# An antibody Fv against a Photobacterium sigma factor

The starting design is an antibody Fv whose heavy-chain loops sit on a helical surface of an RNA polymerase sigma factor from Photobacterium. Every structure and binding outcome here is predicted from a modelled interface, not measured.

Target: MNILNNGLLNESDLICFFQKNRIKRNEIFSLLIKPYWSSLYSRCMYRINDRSSIDDVVQDVLLRIYQALPKYFHKGMFKTWIYTIADNVCYSHLAKKMIYNKKKHFNK

Starting design: VH: QVQLVESGGNVVQPGRSLRLSCTASGFISIFTDFHWVRQAPDKGLEWVAIIRQQSGRQFYADSVKGRFTISRDNSKDTLYLQMNSLRAEDTAVYYCAKSNRQFYQYYGMDVWGQGTTVTVSS VL: DIQMTQSPSTLSASVGDRVTITCRASQSISSNLAWYQQKPGKAPKLLIYKASTLQSGVPSRFSGSGSGTEFTLTISGLQPDDFATYYCQQYNSGYTFGQGTKVEIK

Structure prediction before any mutation:
Amino acid sequence: MNILNNGLLNESDLICFFQKNRIKRNEIFSLLIKPYWSSLYSRCMYRINDRSSIDDVVQDVLLRIYQALPKYFHKGMFKTWIYTIADNVCYSHLAKKMIYNKKKHFNK
Amino acid sequence: QVQLVESGGNVVQPGRSLRLSCTASGFISIFTDFHWVRQAPDKGLEWVAIIRQQSGRQFYADSVKGRFTISRDNSKDTLYLQMNSLRAEDTAVYYCAKSNRQFYQYYGMDVWGQGTTVTVSS
Amino acid sequence: DIQMTQSPSTLSASVGDRVTITCRASQSISSNLAWYQQKPGKAPKLLIYKASTLQSGVPSRFSGSGSGTEFTLTISGLQPDDFATYYCQQYNSGYTFGQGTKVEIK
Repeated sequence: MNILNNGLLNESDLICFFQKNRIKRNEIFSLLIKPYWSSLYSRCMYRINDRSSIDDVVQDVLLRIYQALPKYFHKGMFKTWIYTIADNVCYSHLAKKMIYNKKKHFNK
Repeated sequence: QVQLVESGGNVVQPGRSLRLSCTASGFISIFTDFHWVRQAPDKGLEWVAIIRQQSGRQFYADSVKGRFTISRDNSKDTLYLQMNSLRAEDTAVYYCAKSNRQFYQYYGMDVWGQGTTVTVSS
Repeated sequence: DIQMTQSPSTLSASVGDRVTITCRASQSISSNLAWYQQKPGKAPKLLIYKASTLQSGVPSRFSGSGSGTEFTLTISGLQPDDFATYYCQQYNSGYTFGQGTKVEIK
């Protein structure tokens, strides 16, 4: 049994494995984020209120978390930390919306 | 090592409905999107629909919009295609496929099922 | 809607040949293009994404190039396993396949 797929590892263990195991980072990241996914999506959708933009916004959120996670150090604060990142991405997106004309690879 | 298996293909009369299923096994990441792609006899590939795992948003080809519905039951790792008001031109092998969209990078449809055959004839 | 046109529709080639397949988009798709191989009775297999990035496990004799509206798939040193039908697919806006190119062994 792959211990990383067990779901019995606590959040701190998965964060530690992400920071130390560069080969399996995408799998570990997916396991870390899955419990929060519906709440992250709802939080972004509430702030953006634009279904045509939401896919790009959530990709930005995930990328920002992924890039920042190697230096994450705040035990017990993970949920608050990812929500703060999500809010900041949403605010940045809303500011950029005033400029418009941003091409998206997967827009339809 | 994701595997996709389609089922539910059948022979039906025009105007009837049919529901296809696609069961996924293996690790499904949060970056995964699911598609239906069809191929009429001796014809090329035609994209039909996508459901995005992250947002649950669905998009459809114009040829099926309003008649087909893609959906997913995350508790069973199962993808569905509900096909209503079927027409002769819907006759095809239907594939489910997965793609990853990771940080704006589309990695193509890297895993495909074996296909399930739908025949719409009088 | 972005339309994808492949050429040629069919080509005959011998083992060892260099084969080039062209795909044209009706409007710019940047580099948002993938190539697939399909053998009779089988599901398609991804070869290339982002116009030129080779999928893991695909032999290095396959290569892709292009951006904007014109793209090529090249097979250097054609092998018996390579005769199949090849499809391009844009993913810049929606998902549209080309009509396919059948590569037959001479």

HC and LC mark the binder's heavy and light chains, each numbered sequentially. In CDR-H1, HC Phe27, Ile30 and Phe31 lie along the target helix from Glu27 to Lys34. In CDR-H2, HC Arg52, Ser55 and Arg57 surround target Asp55. In CDR-H3, HC Phe103 rests on target Leu62, Leu63 and Tyr66, while HC Tyr104 hydrogen-bonds to target Asp60 and the Asp56 backbone.

## The heavy-chain loops

Had the binder carried HC Ser55Tyr, would it be expected to hold the target more firmly?

Result: No, less firmly, by prediction. The serine lies against target Tyr41 and hydrogen-bonds to Asp55, whereas the variant cannot be placed reliably. A ring may be too bulky here.

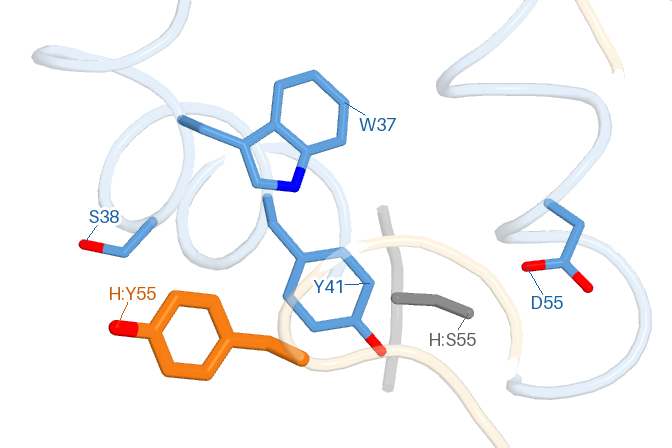
HC Ser55Tyr laid onto the earlier pose, with the old side chain gray, the new one orange, and target Trp37, Ser38, Tyr41 and Asp55 blue. Here and below, any dashes link polar atoms that lie close in one sampled model; the text goes by what most predictions agree on, which may be fewer bonds.

Does modelled binding get better with HC Phe27Ser/Arg52Leu?

Result: No, it is predicted to be far worse. The phenylalanine covers target Glu27, Ser30 and Leu31, and the arginine forms a salt bridge with target Asp55. With ring and charge both gone, no convincing pose emerges, and either loss could be responsible.

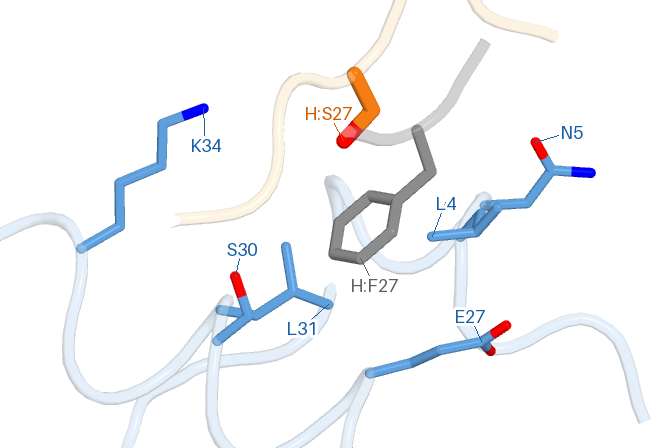
HC Phe27Ser near target Glu27, Ser30, Leu31 and Lys34.

Does HC Ser29Asn hurt or help predicted binding?

Result: It hurts, in the model. The serine only grazes target Ser30, yet the variant's placement becomes uncertain. The contacts do not explain this.

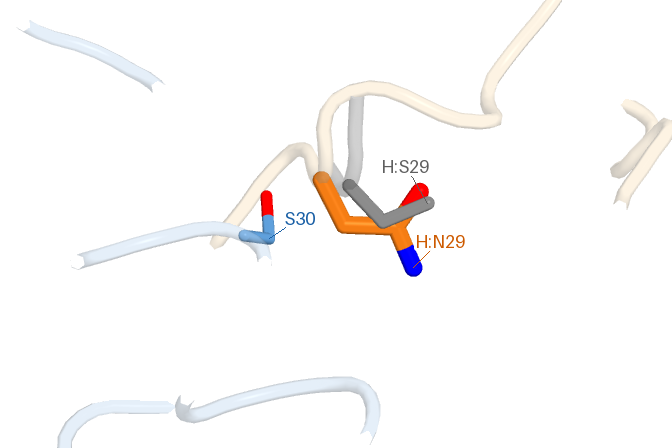
HC Ser29Asn beside target Ser30.

If HC Arg101Glu were adopted, would it be worth keeping?

Result: No, predicted binding declines sharply. The arginine leans on target Gln59, and the variant finds no dependable pose. A negative charge is plausibly repelled by nearby target Asp55 and Asp56.

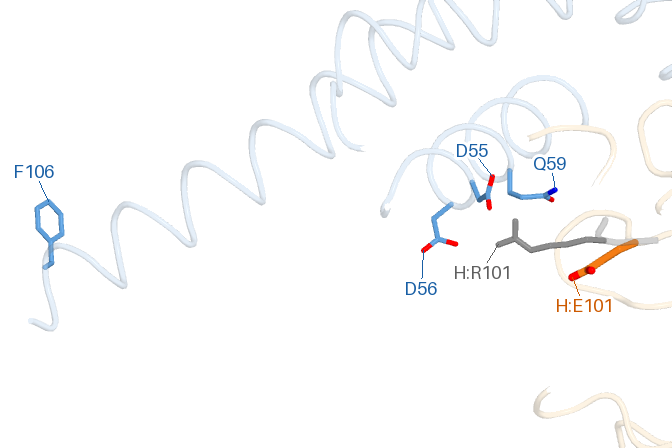
HC Arg101Glu with target Asp55, Asp56 and Gln59.

Would the HC Gln54Leu/Gln102Ile variant be expected to bind more weakly than the starting design, or more strongly?

Result: More strongly, by prediction, and it becomes the current lead. HC Leu54 keeps the backbone hydrogen bond and packing with target Trp37, and trades a hydrogen bond to target Gln59 for contact with Leu62. HC Ile102 rests against target Asn26, to which the glutamine hydrogen-bonded. Leucine seems suited to its hydrophobic neighbours, though neither replacement is tested alone.

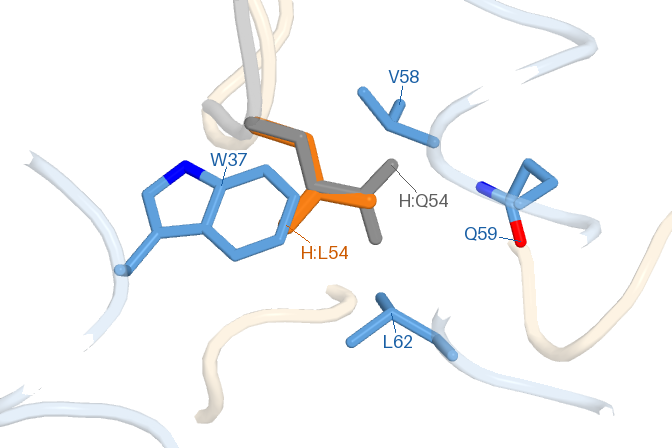
HC Gln54Leu among target Trp37, Val58, Gln59 and Leu62.

## CDR-L3 and the surroundings of target Asp55

If the binder carried LC Asn92Tyr, would its modelled binding get stronger?

Result: No, it is predicted to stay about the same, so the lead is unchanged. Neither side chain keeps in contact with the target.

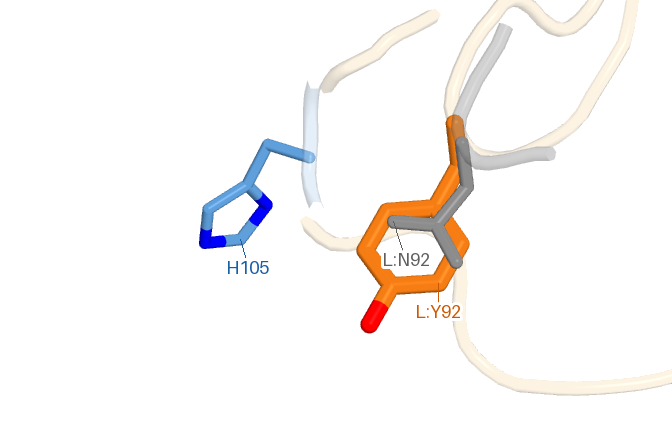
LC Asn92Tyr with target His105.

Had the lead carried HC Ser55Glu/Phe103Tyr, would its computed hold be firmer?

Result: No, the predicted hold is looser. The pose moves, and HC Glu55 hydrogen-bonds to target Gln59 instead of Asp55, while lying against that aspartate, probably an unfavorable meeting of acids. HC Tyr103 still covers target Leu62, Leu63 and Tyr66 but lacks the backbone hydrogen bond to Gln59. Either change could carry the cost.

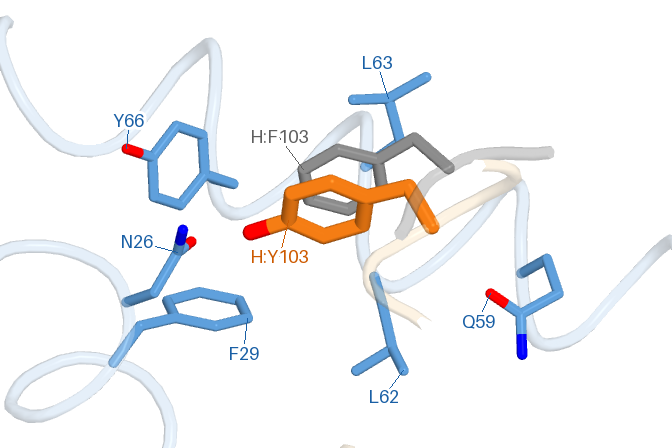
HC Phe103Tyr with target Gln59, Leu62, Leu63 and Tyr66.

Is the binder predicted to do better with HC Arg52Lys?

Result: No, computed binding is about the same, and the lead keeps arginine. The salt bridge to target Asp55 disappears as the binder shifts, leaving the lysine just brushing target His105. HC Tyr104 also loses its bond to the target Asp56 backbone. This salt bridge therefore appears dispensable.

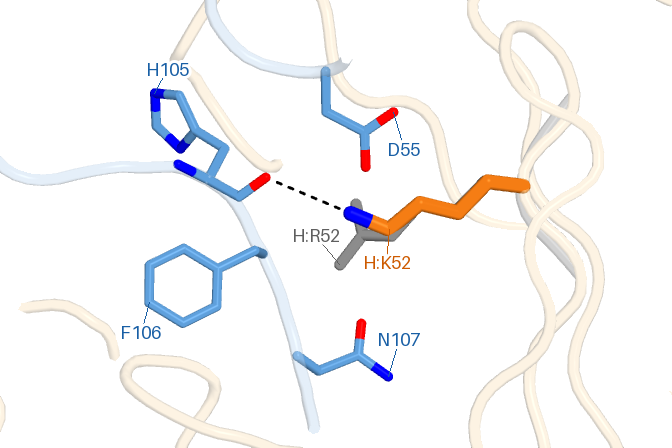
HC Arg52Lys with target Asp55 and His105.

Does HC Ser55Arg/Arg57Asn/Ile102Tyr hurt or help?

Result: It hurts predicted binding. HC Arg55 gains a salt bridge to target Asp55 and a hydrogen bond to Tyr41, but sits near the like charge of target Arg51. HC Asn57 offers target Asp55 a hydrogen bond in place of a salt bridge, and HC Tyr102 stays on target Asn26. In the altered pose HC Leu54 leaves target Leu62, so the rearrangement may cost more than it gains.

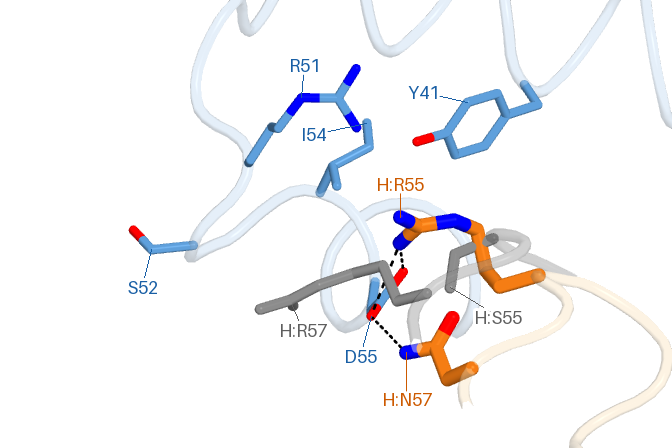
HC Ser55Arg/Arg57Asn around target Tyr41, Arg51 and Asp55.

## CDR-H1 and CDR-H3 along the helices

Would HC Ile30Glu/Phe31Ser/Tyr104Lys be worth adopting?

Result: No, predicted binding falls steeply. In the lead, HC Ile30 nestles against target Ile33, Lys34 and Leu62, HC Phe31 meets target Asn26 and Phe29, and HC Tyr104 bonds to target Asp56 and Asp60. The variant has no trustworthy pose, perhaps because charged or small polar groups cannot replace so much packing surface.

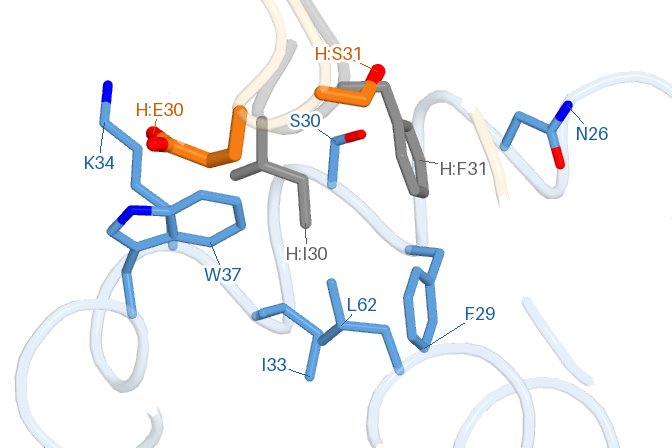
HC Ile30Glu/Phe31Ser facing target Asn26, Phe29, Ile33, Lys34 and Leu62.

Would modelled binding of the HC Arg101Tyr variant be weaker than the current lead's, or stronger?

Result: Much stronger, by prediction, and this variant takes the lead. The arginine by now scarcely reaches target Gln59, whereas the tyrosine packs against it. HC Tyr104 adds a backbone hydrogen bond to that glutamine, and HC Leu54 reaches target Val58. The flat ring may help seat both loops.

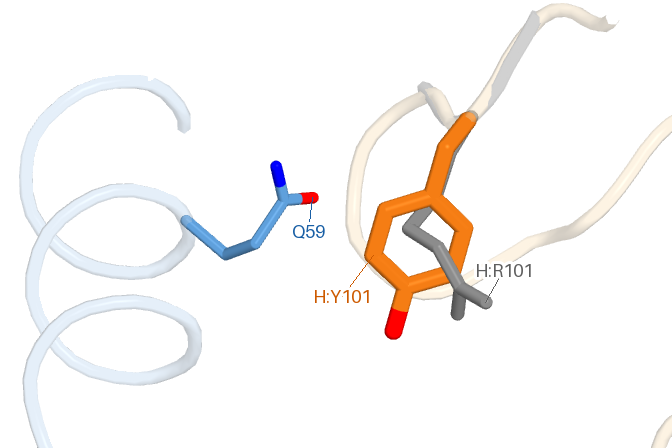
HC Arg101Tyr beside target Gln59.

## The CDR-H2 turn

If the binder carried HC Ser55Tyr/Gly56Asp, would its computed binding strengthen?

Result: No, it is predicted to weaken. HC Tyr55 reaches target Val58, Gln59 and the Asp55 backbone, but gives up the serine's backbone hydrogen bond to target Tyr41. HC Asp56 finds no lasting partner, and CDR-H1 loses some packing. Bulk at HC position 55 is again a plausible cause, though the added acid may contribute.

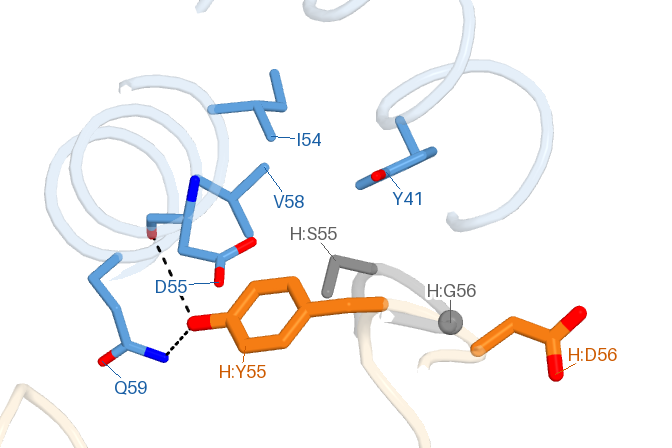
HC Ser55Tyr/Gly56Asp with target Tyr41, Asp55, Val58 and Gln59.

Had the lead carried HC Asp33Asn/Arg52Lys/Gly56Arg, would it be expected to hold on more firmly?

Result: Yes, more firmly in the model, making this the current lead. Where glycine only skims target Arg51, HC Arg56 makes a backbone hydrogen bond to it and lies against target Tyr41. HC Lys52 here keeps the salt bridge to target Asp55, and HC Ser55 gains packing on target Ile54 and Asp55, although CDR-H1 loses some. HC Asn33 has no stable contact, but removing an acid may suit this acidic patch. The credit cannot be divided.

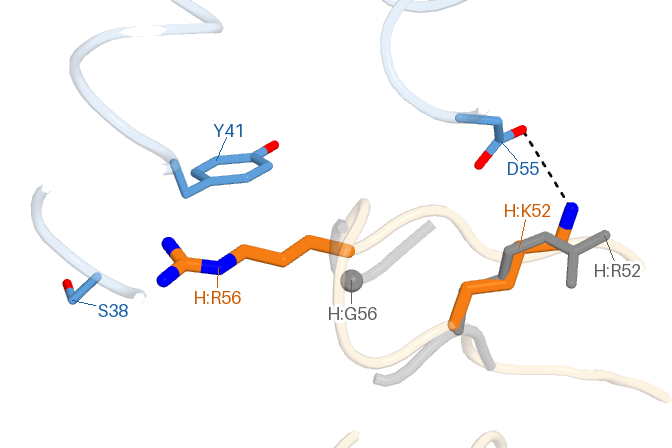
HC Arg52Lys/Gly56Arg with target Ser38, Tyr41 and Asp55.

## The aromatic positions and their neighbours

Is predicted binding better with HC Phe27Ile/Ile30Arg/Tyr104Leu?

Result: No, it is computed to be far worse, with no reliable pose. HC position 27 loses its ring on target Glu27 and Leu31, and HC Arg30 would bring positive charge toward target Ile33 and Lys34. HC Leu104 has no hydroxyl to offer target Asp56 or Asp60. Any of these could matter.

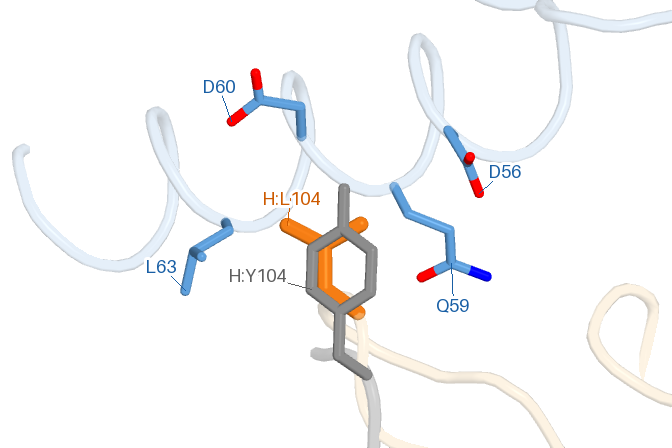
HC Tyr104Leu with target Asp56, Gln59, Asp60 and Leu63.

Does HC Tyr106Asp together with LC Gly94Asn hurt or help?

Result: Neither, by prediction, and the lead stands. HC Phe31 regains contact with target Asn26, but neither replaced position engages the target steadily, before or after.

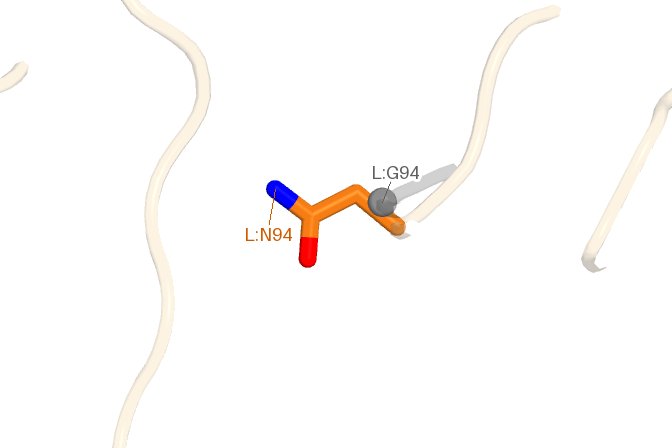
LC Gly94Asn, with no target residue near enough to draw.

If HC Ser29Ala/Phe103Val/Tyr104Arg were adopted, would it be worth keeping?

Result: No, predicted binding drops greatly, and the variant cannot be positioned with confidence. Valine is probably too small to span target Leu62, Leu63 and Tyr66, and arginine may not reproduce the tyrosine's fit, despite nearby target Asp56 and Asp60. Losing HC Ser29, which only brushes target Ser30, could also contribute.

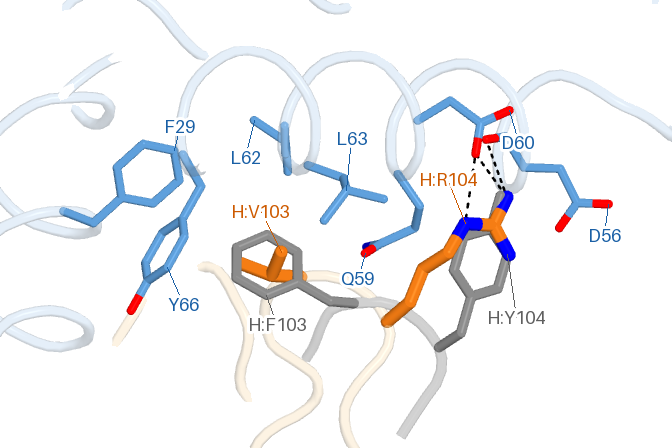
HC Phe103Val/Tyr104Arg with target Asp56, Asp60, Leu62, Leu63 and Tyr66.

Would computed binding of HC Phe27Asn/Leu54Ser/Ile102Ser be weaker than the current lead's, or stronger?

Result: Far weaker, by prediction. In the lead, HC Phe27 covers target Glu27 and Leu31, HC Leu54 fits against target Trp37, Val58 and Leu62, and HC Ile102 meets target Asn26. Smaller polar side chains presumably forfeit this packing, and no credible pose remains.

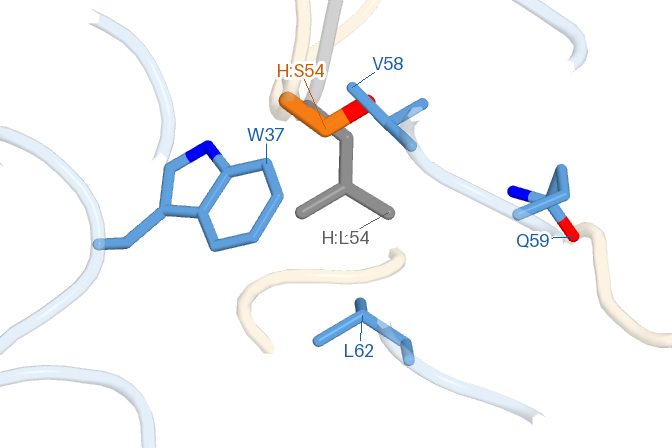
HC Leu54Ser laid onto the earlier pose, with target Trp37, Val58, Gln59 and Leu62.

## The whole interface

The best design carries HC Asp33Asn/Arg52Lys/Gln54Leu/Gly56Arg/Arg101Tyr/Gln102Ile and is predicted to bind far better than the start.

Final design: VH: QVQLVESGGNVVQPGRSLRLSCTASGFISIFTNFHWVRQAPDKGLEWVAIIKQLSRRQFYADSVKGRFTISRDNSKDTLYLQMNSLRAEDTAVYYCAKSNYIFYQYYGMDVWGQGTTVTVSS VL: DIQMTQSPSTLSASVGDRVTITCRASQSISSNLAWYQQKPGKAPKLLIYKASTLQSGVPSRFSGSGSGTEFTLTISGLQPDDFATYYCQQYNSGYTFGQGTKVEIK

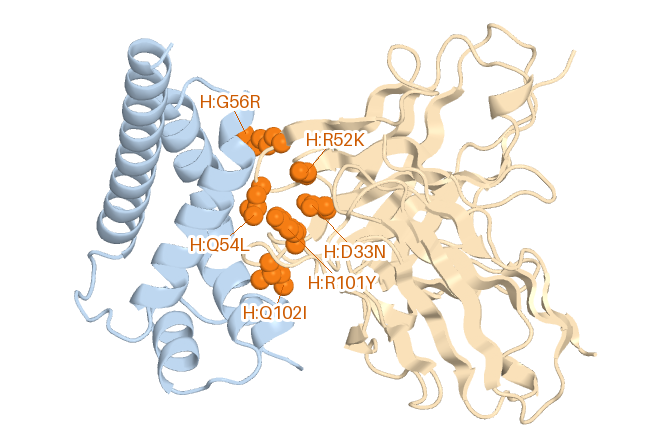
The final complex, with the target pale blue, the binder pale orange, and side chains that differ from the start as orange spheres.

What does this target want? The predictions favor an interface carried by the heavy chain, with aromatic rings in CDR-H3: HC Tyr101 on target Gln59, HC Phe103 over target Leu62, Leu63 and Tyr66, and HC Tyr104 bonding to target Asp56 and Asp60. They also favor hydrophobic side chains at HC 27, 30, 31 and 54, and a small serine at HC 55 among basic residues around target Asp55. Only the gain from HC Tyr101 is isolated, and most other preferences are inferred from combined replacements.

The predictions argue against an acid at HC 101, bulk at HC 55, asparagine at HC 29, and trading the packing residues for small or charged ones, even where a new charge looks complementary to the target.